# A nanobody against non-histone chromosomal protein 6

The starting design is a nanobody that lies across helices and a loop of its target, fungal non-histone chromosomal protein 6. Every structure and binding effect here is computed, not measured.

Target: MPKEAKAKKAPKGRTEKKKKDPNAPKRGLSAYMFFANEQRENVREENPGITFGQVGKVLGERWKALNDKQRTPYEAKAAQDKKRYEDEKASYNADAEEEESS

Starting design: EVQLVESGGGLVQAGGSLRLSCAASGSISSALRLGWYRQAPGKQRVVVASILNSDATFYSNSVKGRFTISRDNAKNTVYLQMNSLKPEDTAVYYCWLMDYSANEYWGQGTQVTVSS

Folding the sequences together gives this model.
């Protein structure tokens, strides 16, 4: 298999299309992302010399190996961050509709 | 556990500026998200601005262009620069932190009063 998992950021090409509002609220992290944040350092410590791309592969494999009970705490964390997203979205939507009152 | 202490609030005339500071008892480099909420009298607490660990920012439309959130990881401090203040900005401002376990922490609040 080719080693195409490099996380090198591709240069952003110029786009002429209308872009989404850069001030729009960012969606919350997924359950997997909370898992990865928690476990990334453990993976590095257990695998000295591991590359950036290989860390991601190991995390993905460990995530897939979890059963539903083991995933539940991360789903709860994602739900909490979704609540934050809803708060920002409410403030963003209310402001976006203020043109009627001002 | 993280404790947050706001400072910099006070009375200011419309058009003026204030800079709020929020000192954290722990390293803010361990925060997933930092932010400022405000609660005007008789109203619910709402988000004003937030900043991610990536330095991406959010601003409510009512403060966009006038307020700037920033942080100084070395000083464990997050800031809210508030320019062109309006009486509608009068509120108690709360510092907020979410860690990588999605736990939320709140400061005690600092009063900002903008007179016309």
């Amino acid at each position: 298999m080719p080693k195409e998992a490099k996380a090198k950021k591709a240069p952003k090409g110029r786009t002429e299309k209308k872009k989404k509002d850069p001030n729009a609220p960012k969606r919350g992290l997924s359950a997997y992302m909370f898992f990865a944040n928690e476990q990334r350092e453990n993976v590095r410590e257990e695998n000295p010399g591991i590359t950036f791309g290989q860390v991601g592969k190991v995390l993905g494999e460990r995530w897939k190996a979890l059963n539903d009970k083991q995933r539940t705490p991360y789903e709860a964390k994602a739900a909490q961050d979704k609540k934050r997203y809803e708060d920002e979205k409410a403030s963003y939507n209310a402001d976006a509709e203020e043109e009627e009152s001002s | 556990e993280v404790q947050l202490v706001e400072s910099g609030g006070g009375l200011v005339q419309a058009g003026g500026s204030l800079r709020l500071s929020c000192a954290a008892s722990g390293s803010i480099s361990s925060a997933l998200r930092l932010g400022w909420y405000r609660q005007a009298p008789g109203k619910q607490r709402v988000v004003v601005a937030s900043i991610l660990n990536s330095d991406a920012t959010f601003y409510s439309n009512s403060v966009k262009g006038r307020f700037t959130i920033s942080r100084d990881n070395a000083k464990n401090t997050v800031y809210l620069q508030m320019n062109s203040l309006k009486p509608e900005d009068t509120a108690v401002y709360y510092c907020w932190l979410m860690d990588y376990s999605a736990n939320e922490y709140w400061g005690q609040g600092t009063q900002v009063t903008v007179s016309s």

Numbering is sequential along each chain, not by an antibody scheme. The binder's CDR3 meets target F34, N37, K77, Q80, D81 and R84. In CDR1, L32 rests on target L29 and F34, and R33 forms a salt bridge with target D81. CDR2 and the framework reach target P25, K26 and the helix from E88 to D95.

Substitutions are always in the binder. Each design is built from and compared with the baseline, the best design so far.

## CDR3 and the target helices

In CDR3, S101 grazes target K77 and E104 hydrogen-bonds to target Q80. Does S101L with E104L raise predicted binding?

Result: It does, and this becomes the baseline. L101 packs against target E38 and makes a backbone hydrogen bond to K77, while L104 rests on target Q80. Leucine may suit the hydrocarbon stems of these polar side chains. Elsewhere, binder Y37 gains a hydrogen bond to target D87, and binder V47 loses one to target S91.

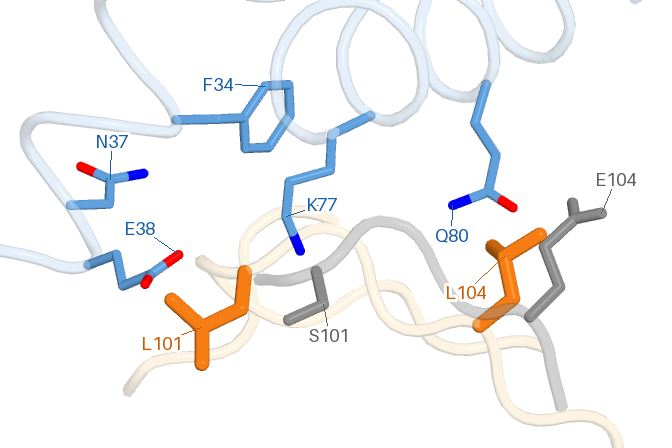
S101L and E104L near target F34, N37, E38, K77 and Q80, with old side chains gray, new ones orange and target residues blue. Each close-up shows one of several predicted models, with close polar atoms joined by dashes; some don't hold up in repeat predictions, and the text doesn't count them.

## The CDR2 and CDR3 sides of the interface

CDR2's F58 lies against target N23, P25 and E88, and CDR3's Y100 against target N37. Should the F58Y, Y100F design bind worse than the baseline?

Result: Yes, it is predicted to bind far worse. Y58 adds hydrogen bonds to the target backbone at E88 and Y92, and F100 keeps tyrosine's contacts, so the contacts leave the drop unexplained.

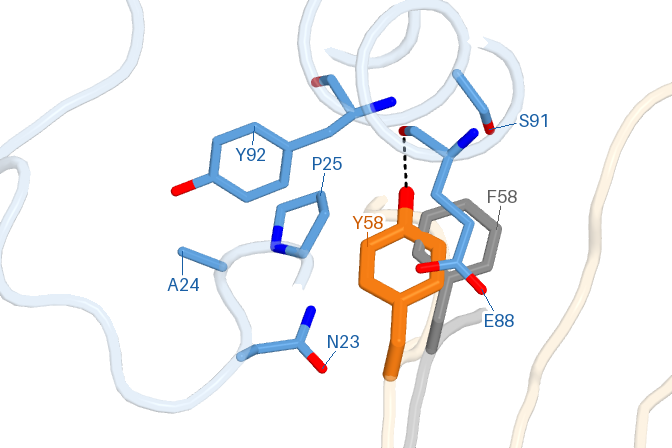
F58Y beside target N23, A24, P25, E88, S91 and Y92.

CDR3's A102 sits against target F34 and K77. Which way does predicted affinity move with A102Y plus F58R, which removes the ring on target P25?

Result: Sharply downward. No reliable binding pose emerges. Tyrosine may be too bulky at 102, or arginine a poor stand-in for a flat ring.

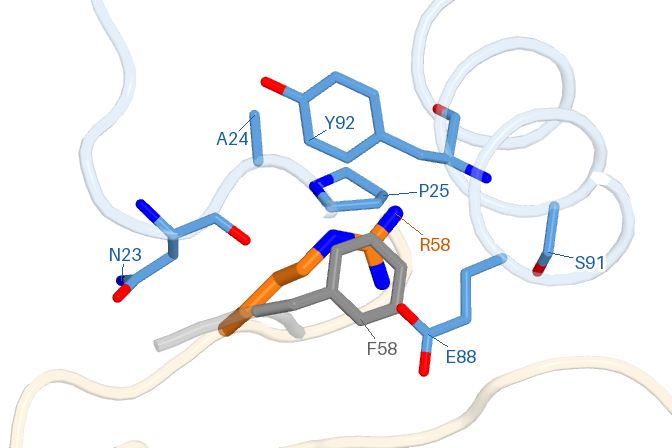
F58R beside target N23, A24, P25, E88, S91 and Y92.

With F58N and L101M replacing the ring on target P25 and the leucine on target E38, would the binder hold on more firmly?

Result: No, far less firmly, by prediction. Its placement is uncertain, though small, polar asparagine plausibly cannot cover the surface that phenylalanine does.

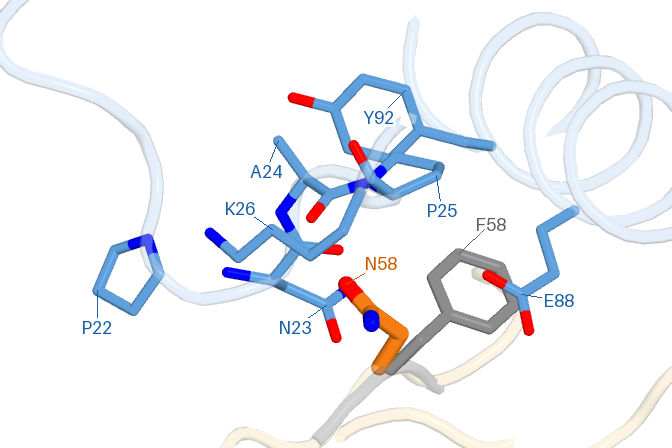
F58N laid onto the earlier design's pose, with target P22, N23, A24, P25, K26, E88 and Y92.

CDR2's L52 leans on target K26, and Y100 on target N37. What is the call on L52A with Y100W: keep, cut or indifferent?

Result: Cut; predicted binding worsens greatly. Without a dependable pose, trimming the leucine and enlarging the ring both remain possible causes.

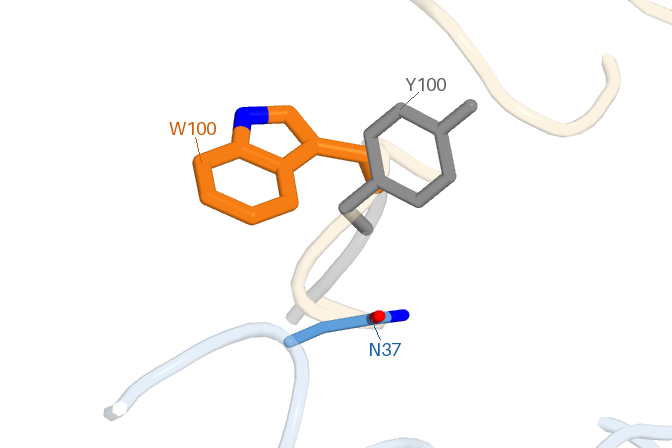
Y100W beside target N37.

CDR3's M98 lies along target Q80 and D81, while F58 spans the target's loop and helix. Does F58Y with M98I raise predicted binding?

Result: It doesn't; it lowers it steeply, leaving no trustworthy pose. F58Y now appears in two large losses, although branched isoleucine might also fit poorly where flexible methionine lies.

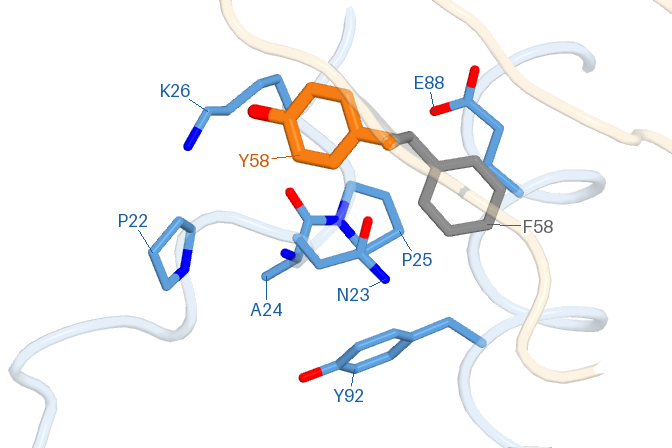
F58Y laid onto the earlier design's pose, with target P22, N23, A24, P25, K26, E88 and Y92.

CDR2's T57 brushes target P22 and N23, and L101 rests on target E38. Should the T57E, L101I design bind worse than the baseline?

Result: Yes, far worse in the prediction. Both new residues keep the old contacts, but binder L104 stops packing against target Q80. Isoleucine's earlier branching may shift CDR3, though so small a contact change hardly explains the loss.

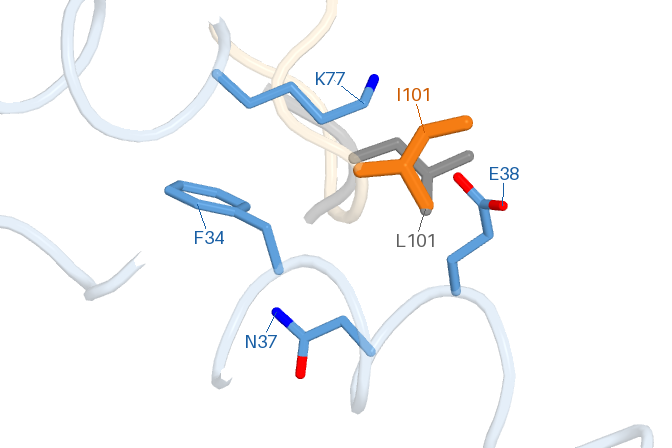
L101I beside target F34, N37, E38 and K77.

F58L replaces the ring on target P25, and A102V enlarges the side chain against target F34 and K77. Where does predicted affinity go?

Result: Far downward, with no convincing pose. As with tyrosine, extra bulk at 102 may crowd the target, but both designs also lose F58.

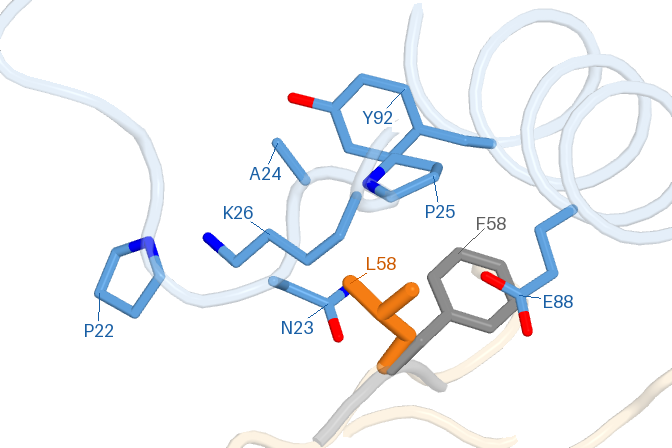
F58L laid onto the earlier design's pose, with target P22, N23, A24, P25, K26, E88 and Y92.

## Contacts across the three CDRs

L32 touches target L29 and F34, CDR2's S50 hydrogen-bonds to target E88, and T57 skims the target loop. Would L32V, S50E and T57L together give a firmer hold?

Result: No, the expected hold is much weaker, and the pose is unresolved. Repulsion between binder E50 and target E88 is one plausible cause; reduced packing at 32 is another.

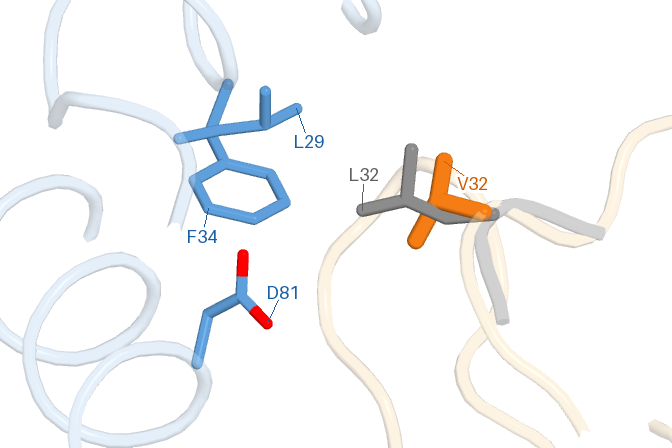
L32V laid onto the earlier design's pose, with target L29, F34 and D81.

L101 and L104 rest on target E38 and Q80, respectively. Is L101S with L104K a keep, a cut or a matter of indifference?

Result: Cut; computed binding falls heavily, and the binder cannot be placed reliably. Both leucines are gone, and lysine may be unwelcome near a target helix bearing K77 and R84.

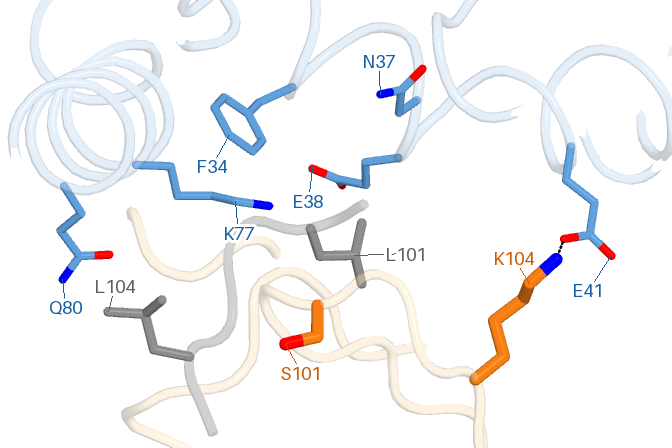
L101S and L104K near target F34, N37, E38, E41, K77 and Q80.

L52 leans on target K26, nearby S54 has no lasting target contact, and Y100 meets target N37. Do L52S, S54D and Y100F raise predicted binding?

Result: They do, and all three enter the baseline. S52 only grazes target K26, but D54 forms a salt bridge with that lysine and binder A56 packs against it. F100 keeps tyrosine's contacts. The charge pair is a likely contributor, though it is not tested alone.

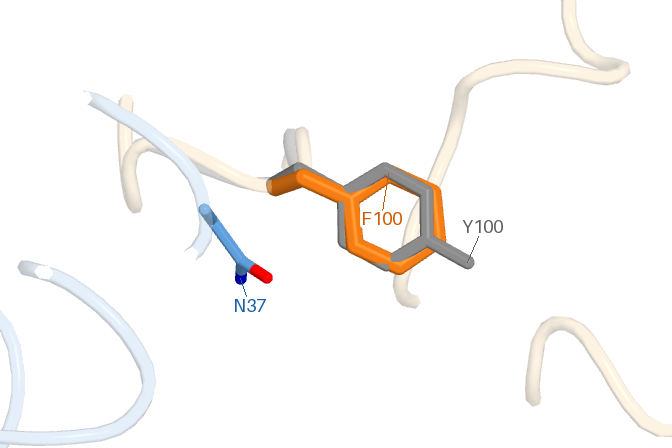
Y100F beside target N37.

CDR1's L34 makes no consistent target contact, while A102 touches target F34 and K77. Should the L34M, A102G design bind worse than the baseline?

Result: No, it is predicted to bind better and becomes the baseline. G102 gives up alanine's packing but keeps the backbone hydrogen bond to target Q80. M34 still lacks a steady target contact. Binder R33 gains a hydrogen bond to the backbone of target R27, while F100 stops packing against target N37. Either substitution might let the loops settle differently.

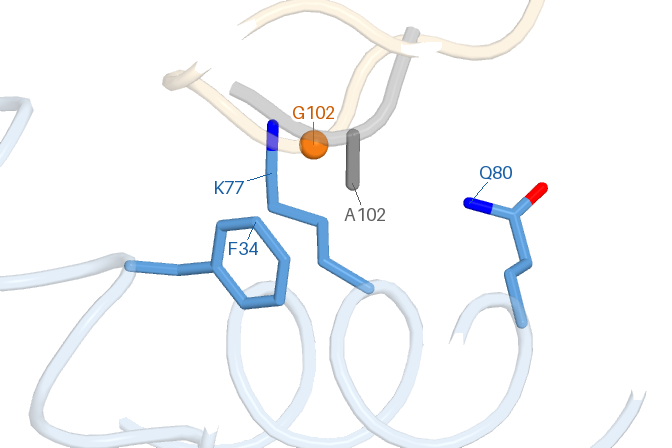
A102G beside target F34, K77 and Q80.

S50 hydrogen-bonds to target E88, and CDR3's N103 to target K77. Which way does modelled affinity move with S50H and N103Q?

Result: Downward. H50 keeps the bond and adds packing against target R84 and E88, but Q103 loses target K77, and the salt bridge from D54 to target K26 disappears. Those losses may outweigh the added packing.

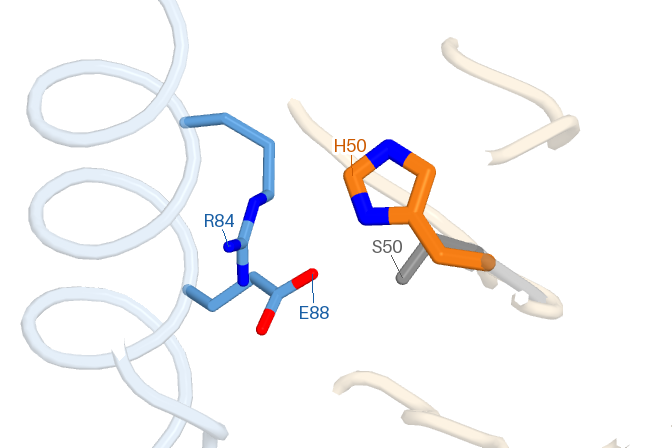
S50H beside target R84 and E88.

In CDR2, Y59 bonds through its backbone to target N23, and S50 bonds to target E88. Would S50G with Y59W grip the target more firmly?

Result: No, the predicted grip is weaker. W59 adds packing against target N23, but binder K64 loses its own there, and G50 has no bond to target E88. The serine hydroxyl may be worth more than the larger ring.

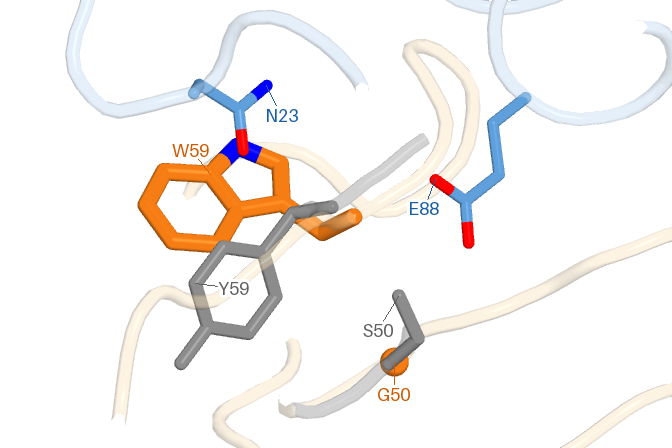
Y59W and S50G near target N23 and E88.

L32 touches target L29 and F34, F58 covers target N23, P25, E88 and Y92, and L104 meets target Q80. What is the call on L32Y, F58Y and L104R together?

Result: Cut; predicted binding is far poorer. Y58 adds hydrogen bonds, while R104 merely skims target Q80 and R84. Y32 leaves target F34 and bonds to target D81, which loses its salt bridge to binder R33. Competition for that aspartate may contribute.

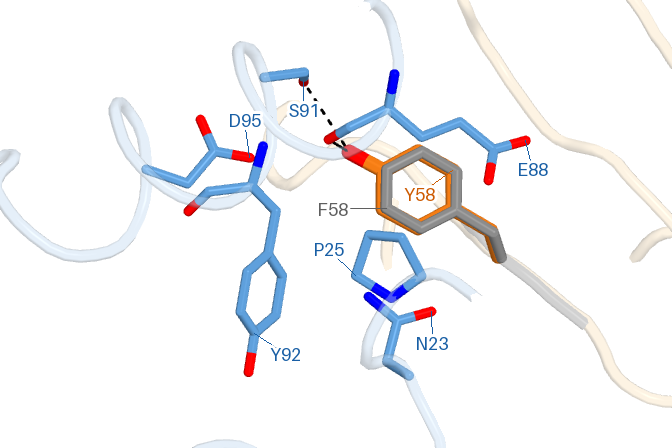
F58Y beside target N23, P25, E88, S91, Y92 and D95.

L32 sits on target L29 and F34, and G102 bonds through its backbone to target Q80. Does L32F with G102Q raise predicted binding?

Result: It doesn't; it lowers it greatly, and no credible pose is found. Both residues grow, so crowding near target F34 is a reasonable guess.

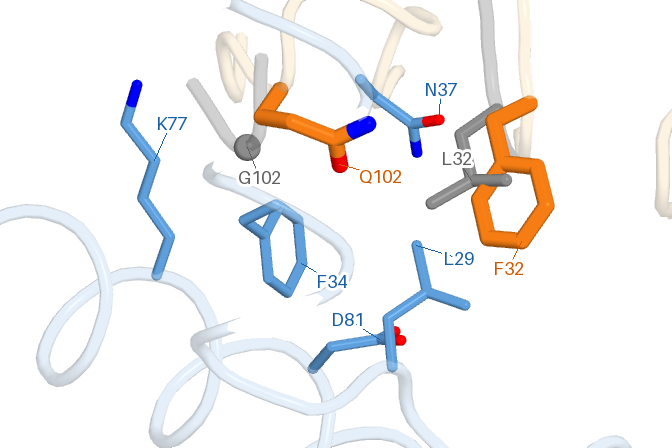
L32F and G102Q near target L29, F34, N37, K77 and D81.

## The whole interface

The best design carries L34M, L52S, S54D, Y100F, S101L, A102G and E104L. Its interface is modelled with confidence, and it is predicted to bind far better than the start.

Final design: EVQLVESGGGLVQAGGSLRLSCAASGSISSALRMGWYRQAPGKQRVVVASISNDDATFYSNSVKGRFTISRDNAKNTVYLQMNSLKPEDTAVYYCWLMDFLGNLYWGQGTQVTVSS

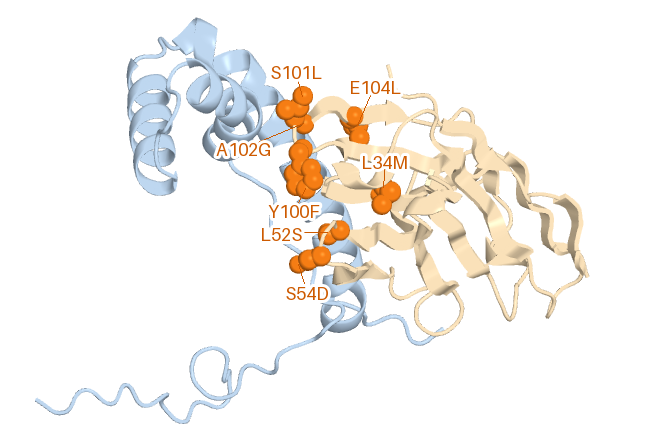
The final complex, with the target pale blue, the binder pale orange and side chains that differ from the start as orange spheres.

The predictions favor leucines at binder positions 101 and 104 against target E38 and Q80, a tiny residue at 102, and aspartate at 54 opposite target K26. They also favor keeping L32 on target L29 and F34, R33 paired with target D81, a small hydrogen-bonding serine at 50 facing target E88, and phenylalanine at 58 between the target's loop and helix. Binder W96 and M98 supply further packing along that helix.

They disfavor designs that replace F58, even with tyrosine, change L32 or S50, enlarge 102, or put a positive charge at 104. Because these substitutions always come with others, each preference is an inference. Extra hydrogen bonds or packing do not by themselves ensure better predicted binding, especially when an existing salt bridge is lost.